Client: A glutamate on one of the target's strands reaches both a tyrosine and an arginine of my nanobody. The target is an Ecp2 effector domain-containing protein from Puccinia graminis f. sp. tritici.

Target sequence: MTKMAVYTFFFLISLSTRSSILATDKICSATFTANKDDCAKARTFIPYTGPADNQVFDSKDVEKGKSGTCRISVSSKGDAANASASKKDIEAAIDDILSCSNSAGIAVIQGKVGTFEIDISQP

Starting nanobody: QVQLVESGGGLVQAGGSLRLSCAASESSFSILQMGWFRQAPGPEREFVATIYPQLGIAYYRNSVKGRFTISRDNAKNTVYLQMNNMKPEDTAVYYCAARLLSDIGDPDEFKYWGQGTQVTVSS

The predicted pose of the binder on its target:
């Protein structure tokens, strides 16, 4: 293989890595197990704004949804004044954490503006 | 249990550059959120920068954005802080810190701290 073929392969890998950055800086819990049905209810309490086809999370506060054994927390990190993340990306991060064997953990995503931490943890 | 050792501090002229390193004891590095904090006379210890373990999502204190860059080398269990365009206001003891992400349910608490390294920026 020539060096040009290696560059093409690296370019494709970089695109895949960019996609993973949006959804996948994730650590699964080793010590806590959440109930998936409780989490299905808990996630409905996370506040979103905007029209139904383009909802965002833009709260300045840590926002929590709780039901039974499941607490889901969403927060912006750092100092971005207009921090916002799409509901689509936050829901994908929640789904990613729920795919952990304990259905609990932490995910970090880049939002439209700013960095967001999502965790599923004990209430 | 996690030991952190900073190096690279010293005296630099305003506008100059300096690179700090922090070597971590191993085994846990792949699940550590790493950070840099600093303490100058007067104010309490303040956040500077942090980097997450897997994809390297990072965020910064606003006053250092564009001048400082945090990075990590997971093969060497080491985190770096590249400080460019340094100002006298950056004079402080700089601390490496770590948050263990496997303990989901803990708040944003950096539990492990190095001893600090002095950085002095002369005008």
């Amino acid at each position: 293989m020539t060096k040009m073929a290696v560059y093409t392969f690296f370019f494709l890998i970089s695109l895949s890595t960019r996609s993973s950055i949006l959804a996948t800086d994730k650590i699964c819990s080793a010590t806590f197990t959440a109930n998936k049905d409780d989490c299905a209810k808990a996630r409905t309490f996370i506040p979103y704004t905007g029209p139904a086809d383009n909802q965002v999370f833009d709260s300045k506060d840590v926002e929590k949804g709780k039901s039974g054994t499941c607490r889901i927390s969403v927060s912006s990190k750092g100092d971005a004044a207009n921090a916002s993340a799409s509901k689509k990306d936050i829901e994908a991060a929640i789904d990613d954490i729920l795919s952990c064997s304990n259905s609990a953990g932490i995910a970090v995503i880049q939002g439209k503006v700013g960095t967001f931490e999502i965790d599923i943890s004990q209430p | 249990q996690v030991q952190l050792v900073e190096s690279g501090g010293g005296l630099v002229q305003a506008g100059g550059s300096l690179r700090l390193s922090c070597a971590a004891s191993e085994s846990s590095f792949s699940i550590l959120q790493m950070g840099w904090f600093r303490q100058a006379p007067g104010p309490e210890r303040e956040f500077v920068a942090t980097i997450y373990p897997q994809l390297g999502i990072a965020y910064y204190r606003n006053s250092v954005k564009g001048r400082f860059t945090i990075s990590r080398d997971n093969a060497k269990n080491t985190v770096y802080l590249q400080m460019n365009n340094m100002k006298p206001e950056d004079t402080a003891v700089y601390y490496c810190a770590a948050r263990l992400l496997s303990d989901i349910g803990d708040p944003d608490e950096f539990k492990y701290w190095g001893q600090g390294t002095q950085v002095t920026v002369s005008s």

Consultant: That is the target's Glu117, which hydrogen-bonds to binder Tyr52 and forms a salt bridge with binder Arg99. Numbering runs sequentially along each chain, with no antibody scheme. Every structure and outcome here is computed, and none is measured.

Client: Is Ile57→His predicted to improve on the starting design?

Consultant: No, it is a large step backward. Binder Ile57, in CDR2, rests against target Val108, Ile109 and Gln110, and with histidine no reliable binding mode emerges. A polar ring probably suits this largely hydrophobic patch poorly.

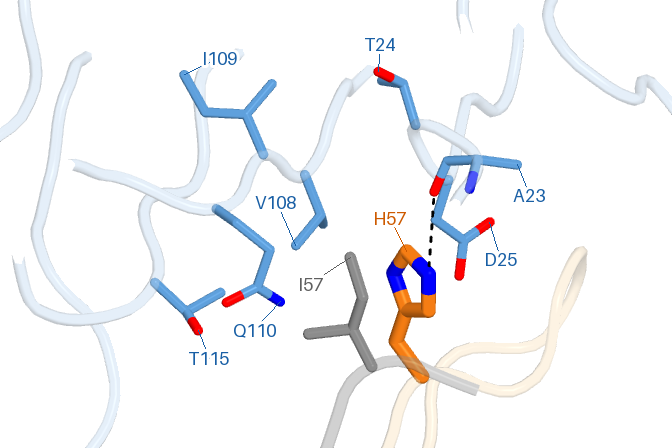
Ile57→His near target Val108, Ile109 and Gln110, with the old side chain gray, the new one orange and target residues blue. The close-ups each come from a single predicted structure, whose polar contacts are dashed; the discussion ignores those that don't recur across predictions.

Client: Would Gln54→Arg outcompete the starting design?

Consultant: Yes, it is predicted to, and it becomes the working design. In CDR2, Gln54 lies against target Asp25 and Ile27 and hydrogen-bonds to the backbone of Lys26. Arginine keeps only a backbone hydrogen bond to Asp25, so the contacts don't explain the gain. Positive charge near that aspartate may help, though no salt bridge appears.

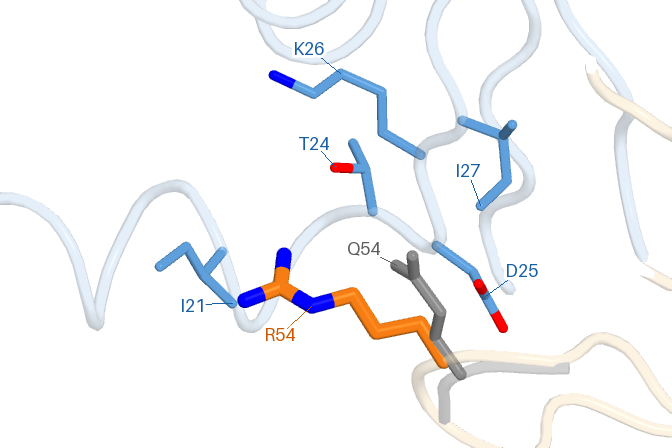
Gln54→Arg beside target Asp25, Lys26 and Ile27.

Client: What does Ile57→Trp + Arg99→Asn do to binding strength?

Consultant: Predicted binding strength falls sharply. Binder Ile57 touches target Val108 and Ile109, while Arg99 in CDR3 pairs with target Glu117, but the candidate has no dependable placement. Tryptophan may be too bulky, and neutral asparagine cannot make a salt bridge. Either mutation could be responsible.

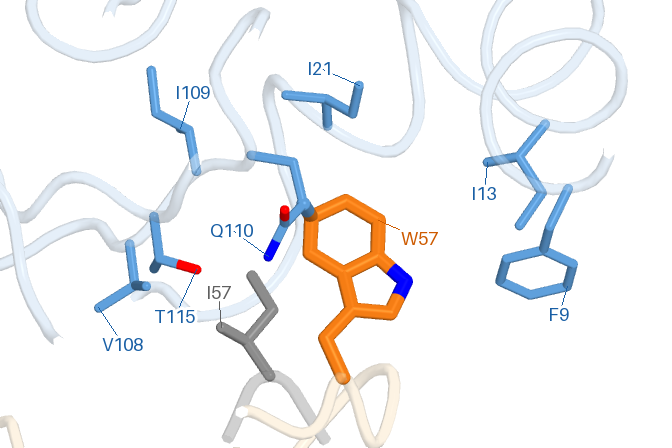
Ile57→Trp near target Val108, Ile109 and Gln110.

Client: Is Leu100→Lys + Pro107→Phe an improvement on the working design?

Consultant: Yes, a predicted improvement, and both are carried forward. Neither CDR3 position holds a lasting contact with the target, before or after. Elsewhere, binder Tyr52 settles against target Glu117, and binder Asp108 loses both its salt bridge to target Lys77 and its unfavorable closeness to Glu117. The loop may be rearranging, but neither mutation can be credited alone.

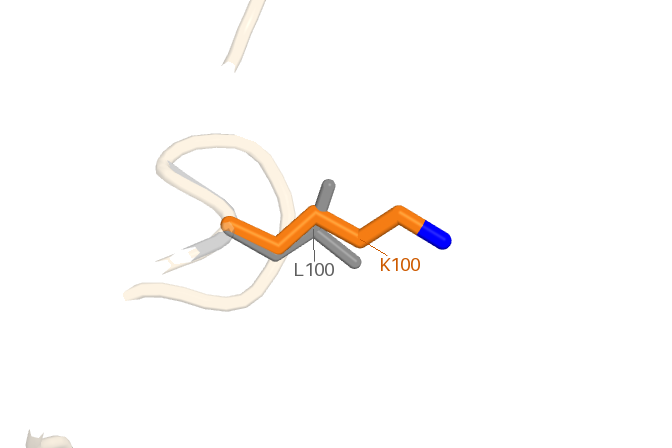
Leu100→Lys, with no target residue near enough to draw.

Client: Would Ser30→Asp + Leu55→Val outcompete the working design?

Consultant: No, it is expected to lose. Position 30 in CDR1 only grazes target Ile27 with either residue. Leu55 in CDR2 leans on target Thr24 and Asp25, whereas valine keeps just the backbone hydrogen bond to Asp25. Binder Ile57 gains such a bond too. Valine's shorter reach is a plausible cause, though the added charge may also matter.

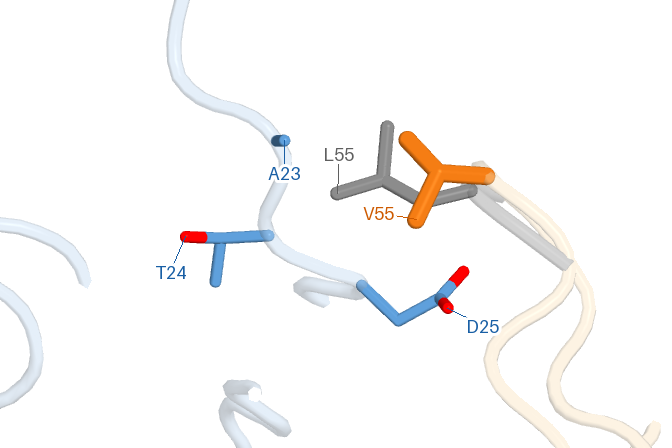
Leu55→Val beside target Thr24 and Asp25.

Client: How does Phe29→Ser affect binding strength?

Consultant: Computed binding strength increases, so it joins the working design. This CDR1 position makes no persistent target contact either way, but the nanobody shifts. Binder Leu32 now meets target Ile106, framework Phe47 meets target Gly78, and binder Leu55 trades target Thr24 for Lys26. Binder Ile31 leaves target Ile27, and binder Arg54 loses its bond to target Asp25. Removing the ring presumably acts indirectly, by reshaping CDR1.

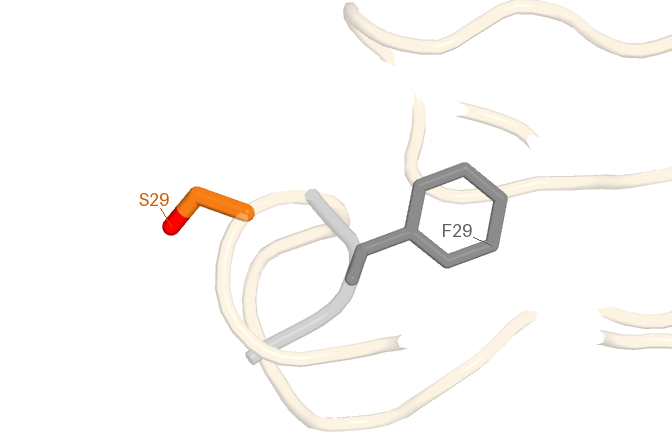
Phe29→Ser, with the old binder overlaid on the new pose and no target residue within drawing range.

Client: Is Gly105→Asp + Asp106→Ser predicted to be an improvement?

Consultant: No, it is roughly equal, and the working design stays. In CDR3, a backbone hydrogen bond from Gly105 to target Arg71 gives way to a salt bridge from the new aspartate, while Ser106 loses the light touch Asp106 has on that arginine. Binder Asp108 also pairs with target Lys77. Exposed salt bridges often barely repay the cost of shedding water, which may be why nothing is gained.

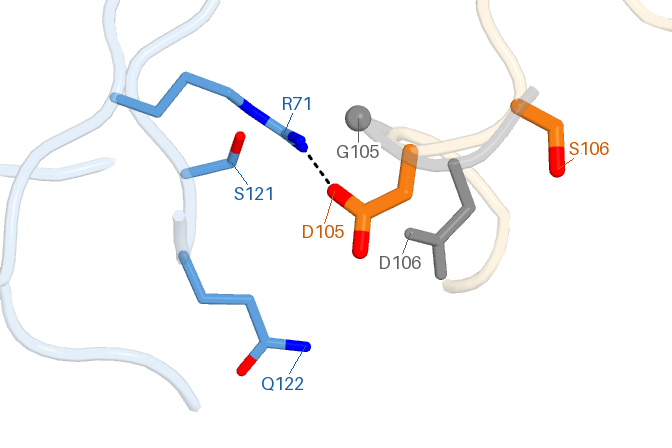
Gly105→Asp + Asp106→Ser near target Arg71, Ser121 and Gln122.

Client: Would Gln33→Glu + Asp106→Ser outcompete the working design?

Consultant: Yes, plausibly it would, and on that prediction both are kept. Gln33 in CDR1 just brushes target Glu117, whereas glutamate forms a salt bridge with target Lys77, despite sitting near Glu117's like charge. Ser106 again lets go of target Arg71, which now pairs with binder Asp108, and binder Ile104 leaves target Ile106. The new charge pairs may help, but this candidate doesn't separate the mutations.

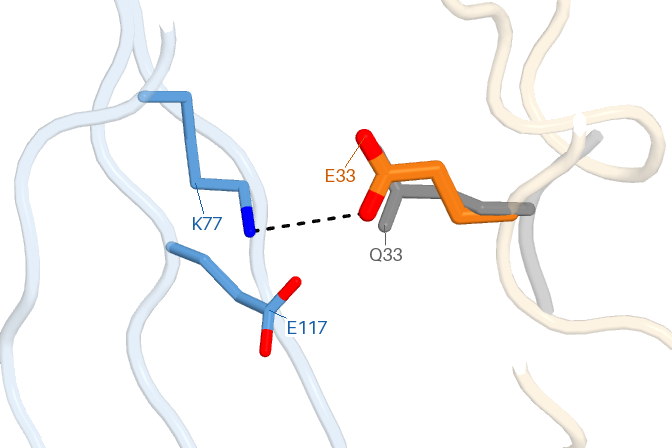
Gln33→Glu beside target Lys77 and Glu117.

Client: What is the impact of Glu33→His?

Consultant: Modelled binding strength decreases. The bridge to target Lys77 goes, and histidine only skims target Glu117. Binder Phe47 gains contact with target Asp79 as binder Asn62 stops resting on it, and binder Ile104 returns to target Ile106. The cause could be the lost bridge or an awkwardly fitting ring.

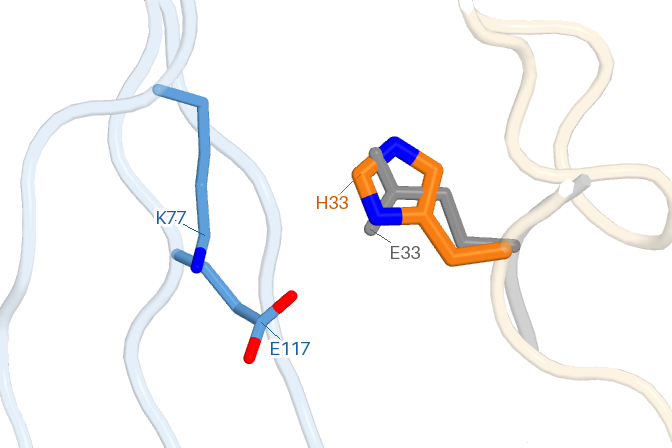
Glu33→His beside target Lys77 and Glu117.

Client: Does Ile57→Leu improve on the working design?

Consultant: No, it is a predicted step backward. Both side chains touch target Asp25 and Val108, but the surroundings change. Binder Tyr52 gains a hydrogen bond to target Lys77, while binder Leu55, Tyr59 and Arg61 lose their contacts with target Val108, Gly78 and Asp79, respectively. Since leucine is equally hydrophobic, isoleucine's branching near the backbone seems to matter.

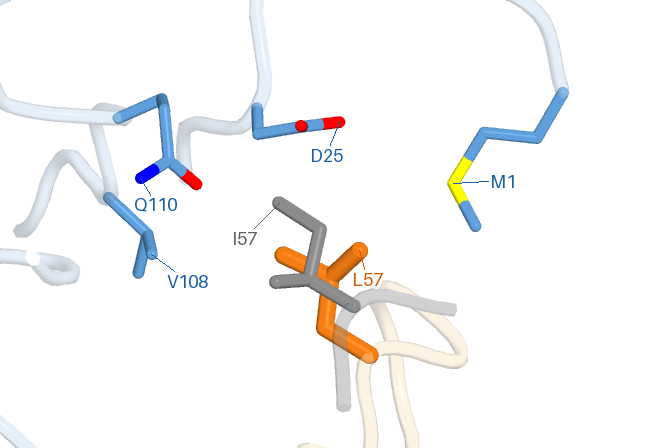
Ile57→Leu near target Asp25, Val108 and Gln110.

Client: Would Glu33→Ala outcompete the working design?

Consultant: Plausibly not; the predictions look evenly matched, so glutamate stays. Alanine gives up the bridge to target Lys77 but also escapes the repulsion from target Glu117. Binder Ile104 regains target Ile106, and binder Asp108 no longer crowds target Asp119. The bridge therefore looks dispensable, and histidine's trouble more likely comes from its ring.

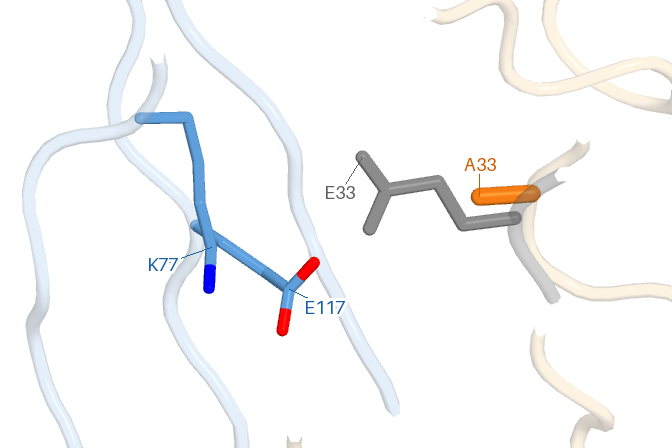
Glu33→Ala beside target Lys77 and Glu117.

Client: What happens to binding strength with Ile104→Met + Gly105→Ser?

Consultant: It drops steeply in the prediction. In CDR3, Ile104 rests on target Asp119. Methionine also reaches target Phe32, Ile106 and Ser121 and makes a backbone hydrogen bond to Arg71. Ser105 keeps only the Arg71 part of glycine's faint contact with target Arg71, Ser121 and Gln122. The nanobody shifts, adding contacts with target Lys77 and Thr31, but binder Phe47 and Tyr59 leave target Gly78, and binder Arg61 leaves target Asp79. The local gains apparently cost the hold on that loop.

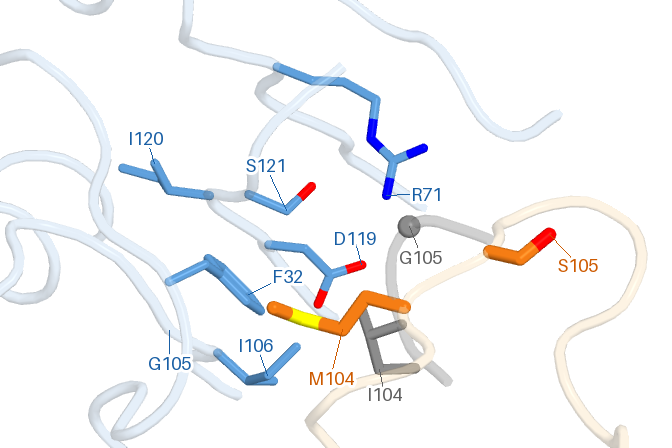
Ile104→Met + Gly105→Ser among target Phe32, Arg71, Ile106, Asp119 and Ser121.

Client: Is Ile104→Pro + Asp108→Glu an improvement?

Consultant: No, it is predicted to be far worse. Proline loses Ile104's contact with target Asp119, and the longer Glu108 loses Asp108's bridge to target Arg71, along with the repulsion from Asp119. Binder Tyr52 nestles against target Lys77 and Glu117, but binder Leu55, Tyr59 and Arg61 part from target Val108, Gly78 and Asp79. Proline may distort CDR3, though either mutation could be to blame.

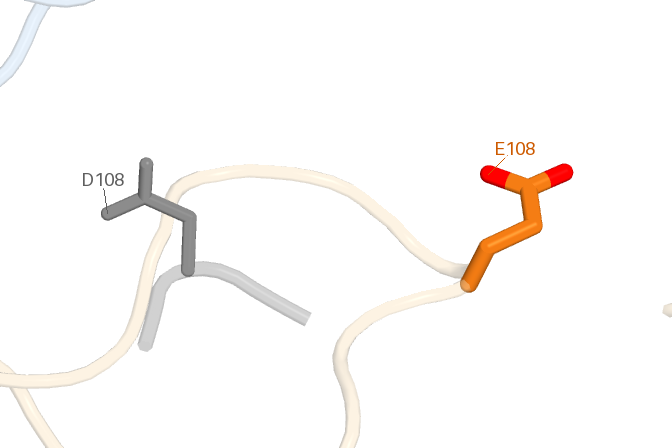
Asp108→Glu, with the old binder overlaid on the new pose and no target residue close enough to show.

Client: Would Tyr59→Trp outcompete the working design?

Consultant: No, it is expected to lose by a wide margin. Tyr59 in CDR2 lies against target Lys77, Gly78 and Thr115, and tryptophan keeps all but Gly78. Binder Arg61 also loses contact with target Asp79, and binder Leu101 with target Ile27, although binder Asp108 moves clear of target Asp119. The larger ring probably cannot sit as snugly against the loop.

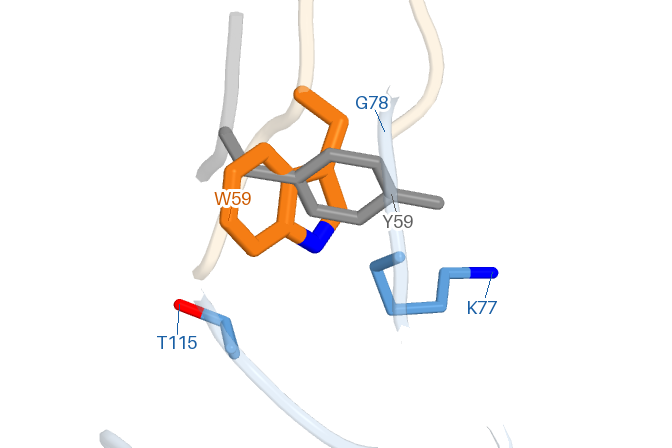
Tyr59→Trp beside target Lys77, Gly78 and Thr115.

Client: What is the impact of Tyr52→Ala + Arg99→Asn?

Consultant: Predicted binding strength decreases greatly, with no trustworthy pose. Tyr52 in CDR2 covers target Val108 and hydrogen-bonds to Glu117, while binder Arg99 bridges to that glutamate despite the nearby positive charge of target Lys77. Removing both may leave Glu117 poorly partnered, but their separate contributions are unknown.

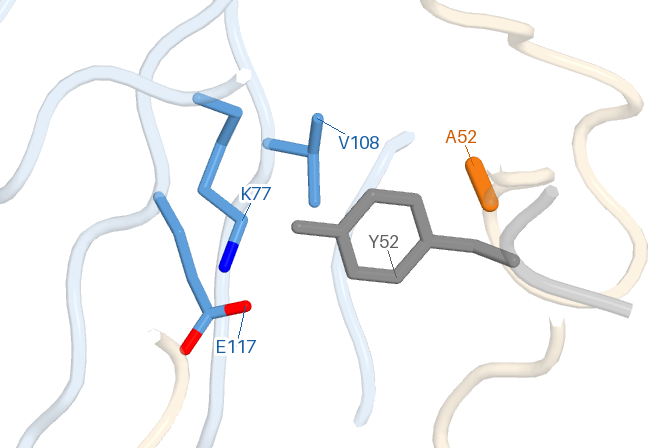
Tyr52→Ala, with the variant overlaid on the earlier pose, near target Lys77, Val108 and Glu117.

Client: Which design comes out best overall?

Consultant: The working design, carrying Phe29→Ser + Gln33→Glu + Gln54→Arg + Leu100→Lys + Asp106→Ser + Pro107→Phe. It is predicted to bind far better than the start, with a confidently modelled interface.

Final sequence: QVQLVESGGGLVQAGGSLRLSCAASESSSSILEMGWFRQAPGPEREFVATIYPRLGIAYYRNSVKGRFTISRDNAKNTVYLQMNNMKPEDTAVYYCAARKLSDIGSFDEFKYWGQGTQVTVSS

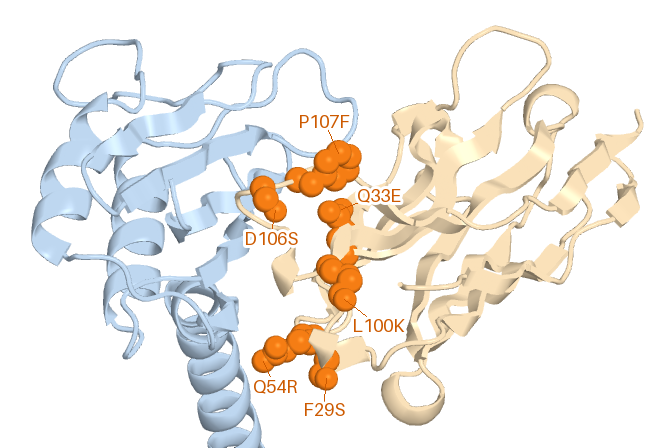
The final complex, with the target pale blue, the binder pale orange and side chains that differ from the start as orange spheres.

Client: What does this target want from a binder?

Consultant: The predictions favor hydrophobic cover for target Ile27, Ile106 and Val108, supplied by binder Leu32, Leu55, Ile57 and Leu101, with isoleucine preferred at 57. They favor keeping binder Tyr52 and Arg99 as partners for target Glu117, though neither is changed alone. The target's Lys77 to Asp79 loop suits tyrosine at binder position 59, supported by framework Phe47, Arg61 and Asn62. In CDR3, they favor keeping Ile104 against target Asp119 and Asp108 paired with target Arg71. Binder position 33 takes glutamate or alanine, 54 prefers arginine to glutamine, and 29, outside the interface, prefers serine to phenylalanine.

They disfavor histidine at binder positions 33 and 57, leucine at 57, tryptophan at 59, and changes that loosen the hold on target Gly78 and Asp79. An extra contact or salt bridge is not in itself a predicted gain.